Target: sporulation protein YabP from unclassified Eubacteriales, possibly a single domain of it.

Target sequence: MVVNEKREAAVKHNISMDNRQRFSASGIVEVISFEESVIIIDTKQGVLVIKGKNLHIDKLNLETSEIELNGQIDSLTYNSNPKRKTKGFIKSLFK

Starting nanobody, numbered sequentially along the chain: EVQLVESGGGVVQPGGSLRLSCVASRIDFSRSNMAWYRQTPGNQRDWLATILSTGKTFYADSVKGRFTVSRDNAKNTVYLQMNSLRPEDTALYYCRDNTYGYWGQGTLVTVSS

The predicted pose of the binder on its target:
Amino acid sequence: MVVNEKREAAVKHNISMDNRQRFSASGIVEVISFEESVIIIDTKQGVLVIKGKNLHIDKLNLETSEIELNGQIDSLTYNSNPKRKTKGFIKSLFK
Amino acid sequence: EVQLVESGGGVVQPGGSLRLSCVASRIDFSRSNMAWYRQTPGNQRDWLATILSTGKTFYADSVKGRFTVSRDNAKNTVYLQMNSLRPEDTALYYCRDNTYGYWGQGTLVTVSS
């Protein structure tokens, strides 16, 4: 367990945002959904919903758990419990 | 029920090529982000490539330049073209629907002389 602590928590979940236009994050697990007005990302701290306009993913590397996106960012919202799988919640967003 | 079915695996010599296919059923494929992973015994699944519903692609550094992911929305199919295969590419290859969280059953690729 201790030996694998770095792999399990190898990358902390950090976010940064410049001028509500460029967003970068680490500690991501996958990109769940991508549309120009909403991007949904599974992170080690829960599902992150990013809403805006003209959103584009510029970089994605799931080996390093990193994402960069650009556009006009209106909101960043985390779904509830960071340790909870939210598969049902994600499906409901597409109804 | 939702199904993802991979095919195209097999035995190939080092330096060879294979094309994997993954056919999806009973999902809205045109709005799904799809990915390929692989797994060796005793290890976790390693991400290889993602193709977004828009067609934009991203690759693991270990396969960039050798593997190409593509999609055909009319056939509900995602592909993985694997070139310049190496023995370390031997694995069970899975497709995944990242949007809805479904996995295929996997197709085995063996690279050996």

All structures and binding effects below come from computation, not from measurement.

## Candidate 1

M34R/T54P changes the binder's Met34 in CDR1, which has no steady target contact, and Thr54 in CDR2, which packs against target Phe34. Is this a gain, a loss or neutral for binding?

Prediction: A gain, and the pair becomes the baseline. Pro54 still meets target Phe34, binder Arg34 makes no steady contact, and binder Asp46 gains a salt bridge to target Arg7. Proline may stiffen the loop against the aromatic ring, but neither edit can be credited alone.

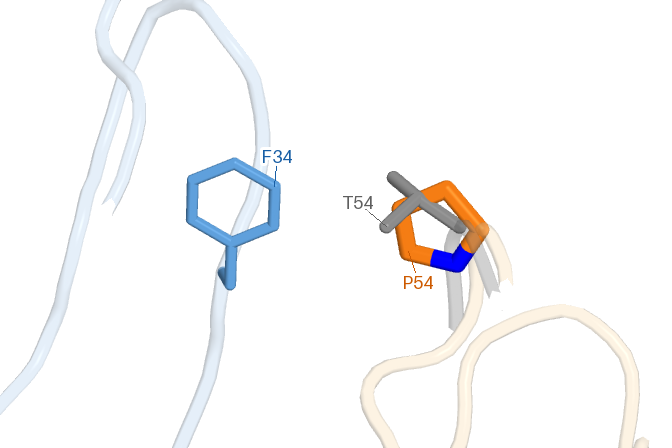
T54P beside target Phe34, with the old side chain gray, the new one orange and the target blue. Throughout, dashed lines are the polar contacts of just the one model drawn; only those that persist from model to model count as bonds in the text.

## Candidate 2

N33D/F58Y alters Asn33 in CDR1, which grazes target Val31 through Phe34, and Phe58 in CDR2, which lies against target Ile57, Lys59 and Leu60. Does this variant outperform the baseline?

Prediction: No, it falls far short, with no reliable binding pose. Adding a charge and a hydroxyl near largely nonpolar residues may be costly, though either edit could be responsible.

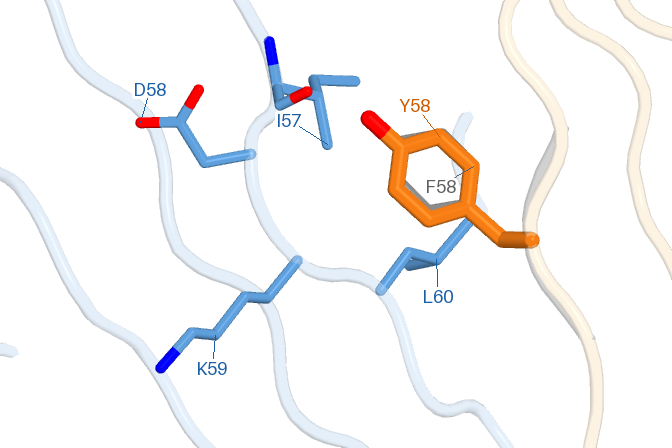
F58Y overlaid on the earlier pose, with target Ile57, Asp58, Lys59 and Leu60.

## Candidate 3

G101H adds a side chain in CDR3, where Gly101 has no steady target contact. Does it improve binding, or is it a liability?

Prediction: Neither, so the baseline stays. His101 packs against target Ile32, binder Asn33 hydrogen-bonds to that residue's backbone, and binder Leu52 reaches target Val31. The salt bridge to target Arg7 disappears, perhaps offsetting these additions.

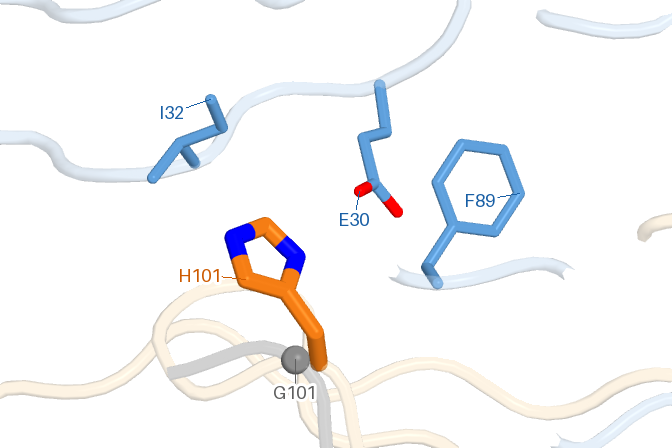
G101H with target Glu30, Ile32 and Phe89.

## Candidate 4

Y102N replaces Tyr102, a CDR3 residue without a steady partner on the target. Is it deleterious to binding?

Prediction: No, it is neutral and is not kept. Asn102 only brushes target Lys87, suggesting that this position contributes little to the interface.

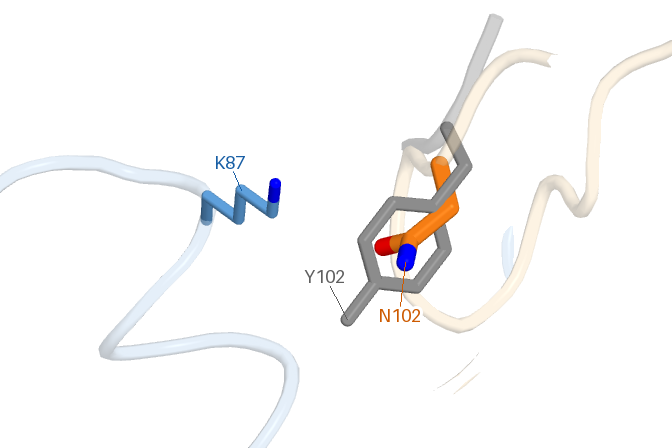
Y102N near target Lys87.

## Candidate 5

L52F enlarges Leu52 in CDR2, which rests on target Phe34 and Ile57. Is the result a gain, a loss or neutral?

Prediction: A gain, and it joins the baseline. Phe52 keeps both partners and adds target Val31 and Leu60, probably covering more of this hydrophobic patch. Binder Asn33 gains a hydrogen bond to the target's Ile32 backbone, while the Arg7 salt bridge and binder Thr50's contact with target Leu60 are lost.

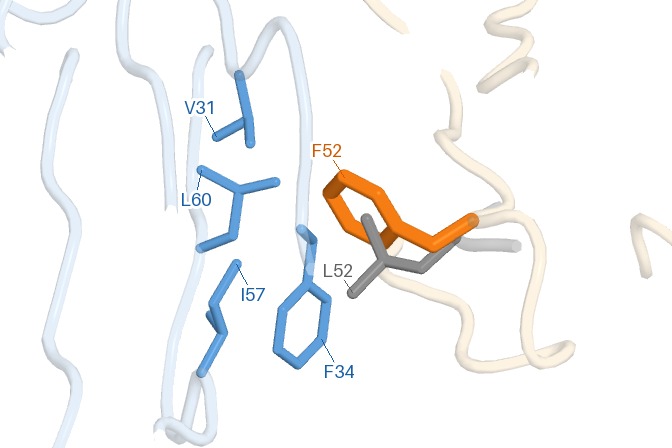
L52F among target Val31, Phe34, Ile57 and Leu60.

## Candidate 6

T99V swaps a hydroxyl for a methyl group at Thr99 in CDR3, which hydrogen-bonds to the backbone of target Ile32. Does this variant bind better than the baseline?

Prediction: No, it performs on par, and Thr99 stays. Val99 gives up the hydrogen bond and packs against target Phe94, plausibly an even trade.

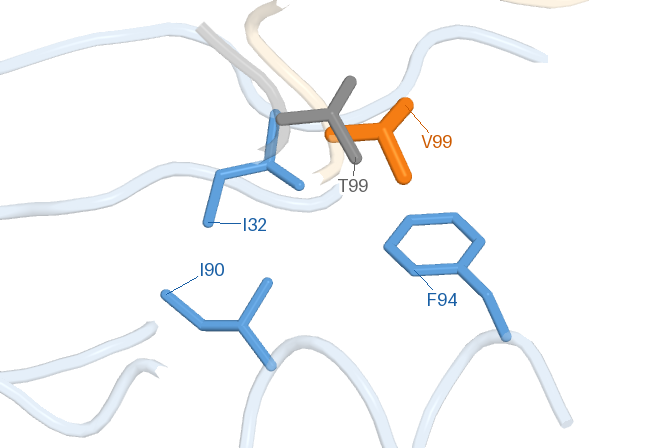
T99V with target Ile32, Ile90 and Phe94.

## Candidate 7

N33V puts a branched nonpolar residue in CDR1, where Asn33 now hydrogen-bonds to the backbone of target Ile32. Is this an improvement or a liability?

Prediction: It improves binding and is carried forward. Val33 packs against target Ile32 and Ser33. Binder Thr50 regains target Leu60, and binder Asn98 adds a hydrogen bond to the target's Val31 backbone. Valine probably fits this strand more snugly, and it is cheaper to strip of water than an amide.

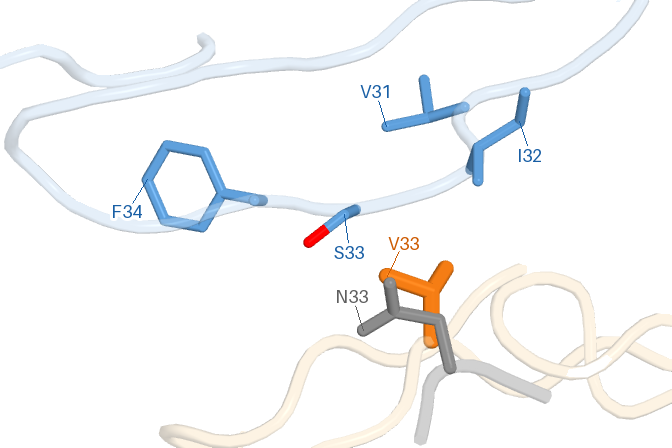
N33V beside target Val31, Ile32, Ser33 and Phe34.

## Candidate 8

F58K puts a flexible, charged chain in place of CDR2's Phe58, which lies along target Ile57, Asp58, Lys59 and Leu60. Does it harm binding?

Prediction: Yes, severely, and it is dropped. No dependable pose emerges. Although target Asp58 offers an opposite charge, lysine likely cannot replace a flat ring's packing along this strand.

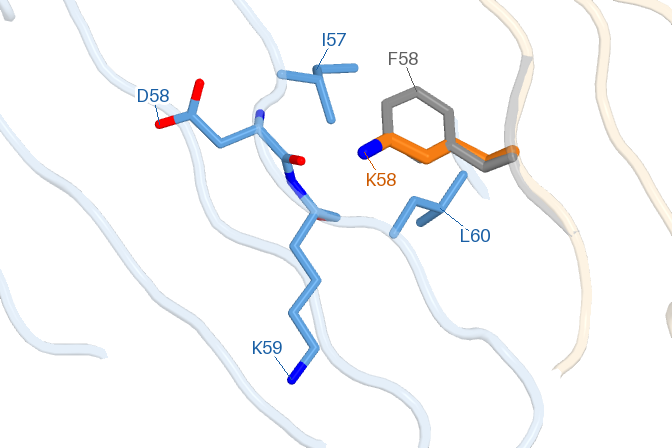
F58K overlaid on the earlier pose, with target Ile57 through Leu60.

## Candidate 9

N98Y enlarges Asn98 in CDR3, which packs against target Glu30 and hydrogen-bonds to both Glu30 and the Val31 backbone. Does this count as a gain, a loss or neutral?

Prediction: A large loss, so Asn98 stays. The variant has no trustworthy pose. Tyrosine is probably too bulky to reproduce the short amide's hydrogen bonds.

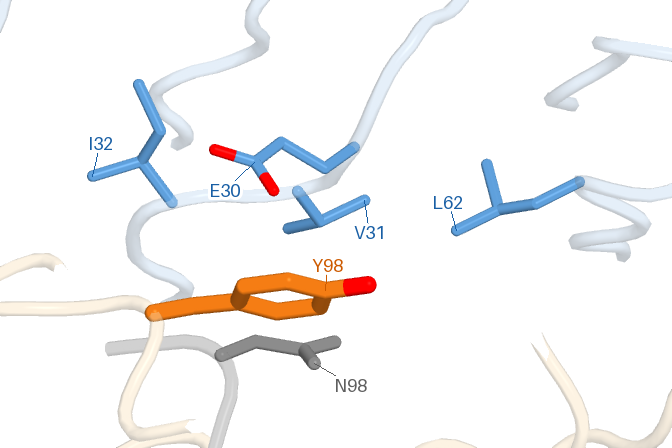
N98Y with target Glu30, Val31, Ile32 and Leu62.

## Candidate 10

N98I places a smaller, nonpolar residue at the same CDR3 site, where Asn98 bonds to target Glu30 and Val31. Is it fair to say that this variant beats the baseline?

Prediction: No, it underperforms badly and is discarded. Ile98 still touches target Glu30 but makes neither hydrogen bond. Together with the tyrosine result, this suggests that the site needs compact polar groups, which packing cannot replace.

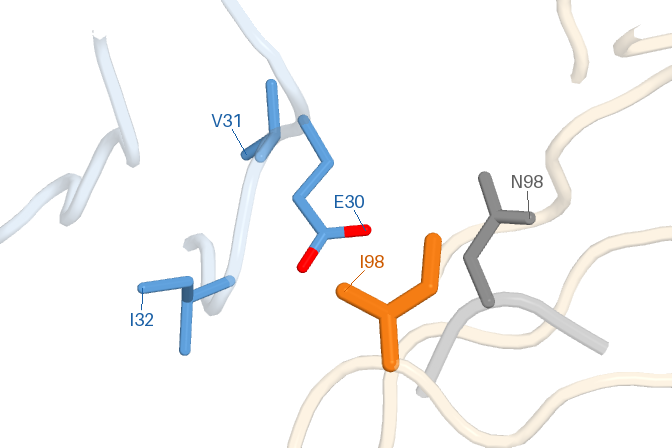
N98I beside target Glu30, Val31 and Ile32.

## Candidate 11

F58L keeps the CDR2 position hydrophobic but removes the ring that spans target Ile57 through Leu60. Does it help binding, or is it a liability?

Prediction: It is a major liability, with no well-defined pose, and Phe58 stays. Since leucine fares poorly too, hydrophobicity alone seems insufficient, and phenylalanine's broad, flat shape probably matters.

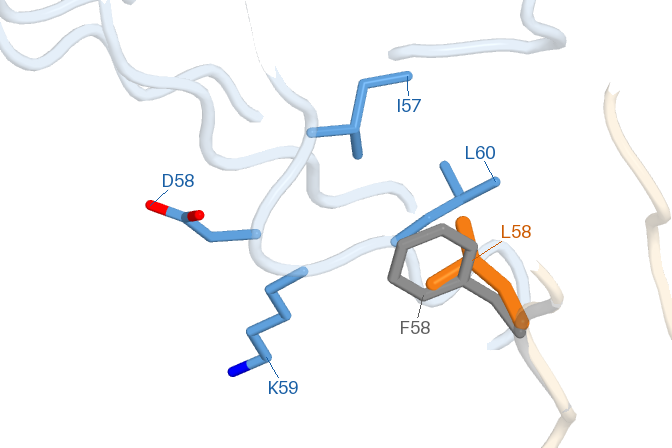
F58L overlaid on the earlier pose, with target Ile57 through Leu60.

## Candidate 12

R96S/N98G shortens two CDR3 residues. Arg96 packs against target Glu30 and forms a salt bridge with it, while Asn98 bonds to Glu30 and the Val31 backbone. Is the pair deleterious?

Prediction: Yes, and it is not adopted. Ser96 has no steady contact, Gly98 merely skims target Glu30 and Ile32, and binder Val33 loses its packing on Ile32. Dismantling the polar network around Glu30 is the likely cost, though each edit's share is unknown.

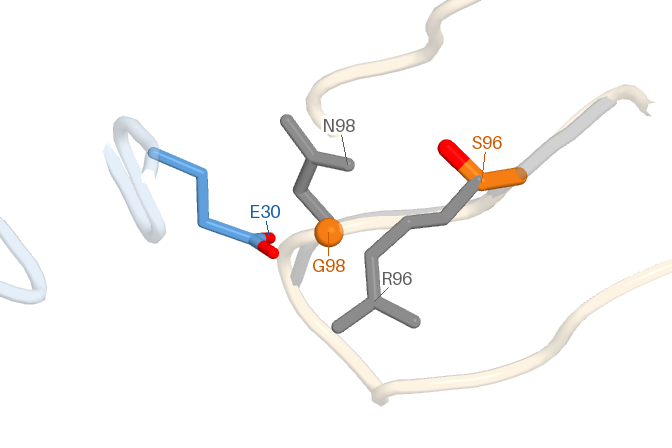
R96S/N98G near target Glu30, with the old binder overlaid on the new pose.

## Candidate 13

F52D introduces an acid in CDR2, where Phe52 covers target Val31, Phe34, Ile57 and Leu60. Is the effect on binding a gain, a loss or neutral?

Prediction: A heavy loss, leaving the baseline unchanged. No convincing pose is found. A carboxylate would likely shed water here without finding a partner among these nonpolar side chains.

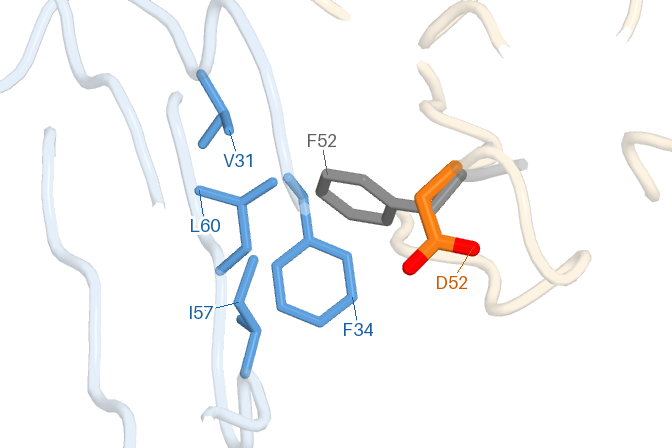
F52D overlaid on the earlier pose, with target Val31, Phe34, Ile57 and Leu60.

## Candidate 14

F52S/F58Y changes both CDR2 phenylalanines: Phe52 on the target's hydrophobic patch, and Phe58 along target Ile57 through Leu60. Does this variant outperform the baseline?

Prediction: No, it does far worse and is set aside. The pose shifts, and Ser52 touches only target Phe34. Tyr58 packs against target Phe34, Ile57 and Leu60 and hydrogen-bonds to the Ile57 backbone. Serine probably leaves the patch underfilled, but tyrosine, never tested alone, may also contribute.

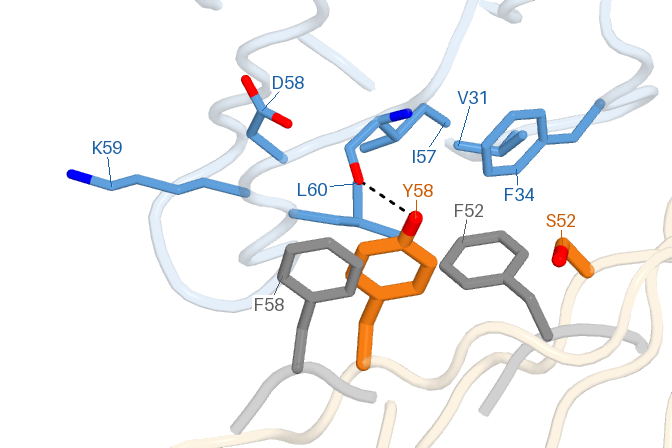
F52S/F58Y with target Val31, Phe34 and Ile57 through Leu60.

## Candidate 15

T50N puts an amide at Thr50 in CDR2, which leans on target Leu60. Does it improve binding or detract from it?

Prediction: It detracts, so Thr50 stays. Asn50 still packs against target Leu60, so the contacts alone do not explain the drop. Threonine's methyl group may suit leucine better than an amide does.

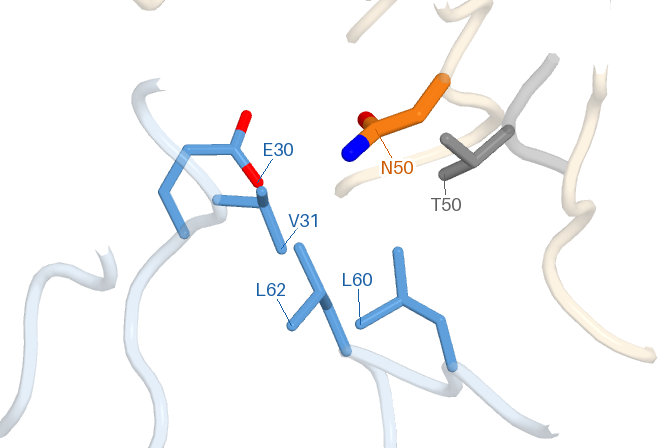
T50N with target Glu30, Val31, Leu60 and Leu62.

## Candidate 16

G101H is applied to a baseline that now carries Val33 and Phe52. Gly101 in CDR3 still has no steady target contact. Is the edit deleterious here?

Prediction: No, it is advantageous and enters the baseline. His101 again packs against target Ile32, this time with no contact lost elsewhere. That may explain why an edit that was neutral in candidate 3 helps in this setting.

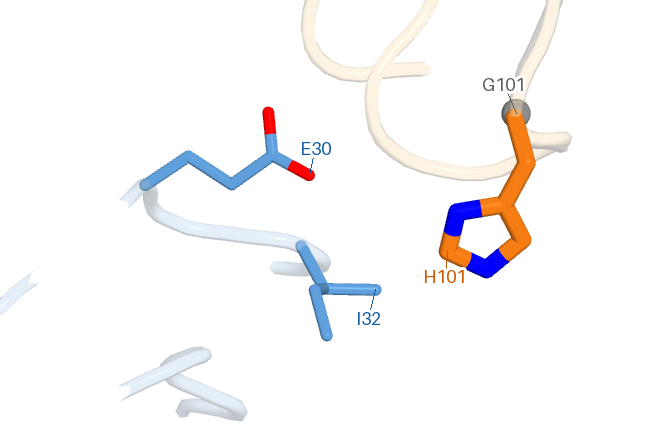
G101H beside target Glu30 and Ile32.

## Candidate 17

F52L/S53G changes neighbors in CDR2. Phe52 contacts target Val31, Phe34, Ile57 and Leu60, while Ser53 only grazes Phe34. Is this a gain, a loss or neutral?

Prediction: A gain, and both edits are kept. Leu52 holds target Phe34 and Ile57, and Gly53 has no steady contact. Binder Val33 picks up target Val31, and Pro54 packs against target Phe34, while Phe58 loses target Asp58. Glycine may let the loop settle differently, making the larger ring unnecessary, but the two edits are not separated.

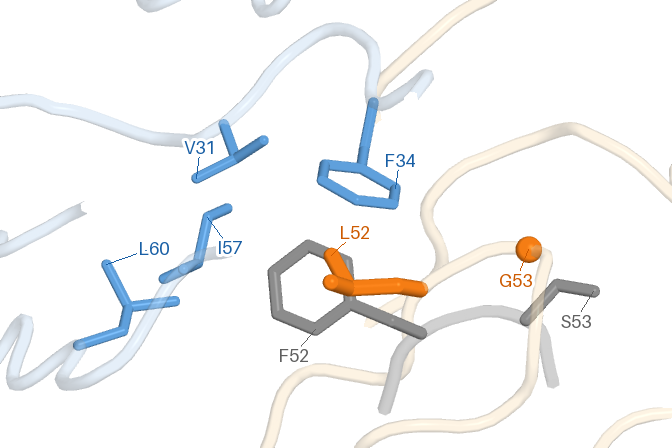
F52L/S53G among target Val31, Phe34, Ile57 and Leu60.

## What the predictions favor

Candidate 17 is the best design overall, with a confidently modelled interface and far better predicted binding than the start. It carries N33V/M34R/S53G/T54P/G101H, with position 52 back at leucine.

Final sequence: EVQLVESGGGVVQPGGSLRLSCVASRIDFSRSVRAWYRQTPGNQRDWLATILGPGKTFYADSVKGRFTVSRDNAKNTVYLQMNSLRPEDTALYYCRDNTYHYWGQGTLVTVSS

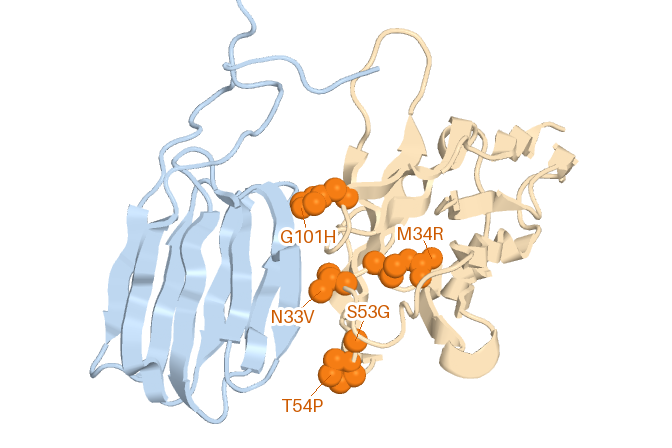
The whole final complex, with the target pale blue, the binder pale orange and side chains that differ from the start as orange spheres.

The predictions favor nonpolar cover for the target's Val31, Phe34, Ile57 and Leu60. On the binder, that means valine at 33, leucine or phenylalanine at 52 depending on its neighbors, and phenylalanine at 58. Thr50 is preferred over asparagine beside target Leu60. Pro54 and Gly53 accompany improvements, though only in paired edits.

Around target Glu30 through Ile32, the predictions favor precise polar contacts: a salt bridge from binder Arg96 and hydrogen bonding from the compact Asn98. Binder His101 can add packing on Ile32, while positions 99 and 102 tolerate the replacements tried. Binder Arg31, Trp47 and Lys56 also engage target Glu35, Leu60 through Leu62, and the Ile57 backbone, respectively, but remain untested by edits.

The changes to avoid in the binder are charged or small polar residues at 52, removal of the ring at 58, bulky or nonpolar replacements for Asn98, and shortening Arg96 and Asn98 together.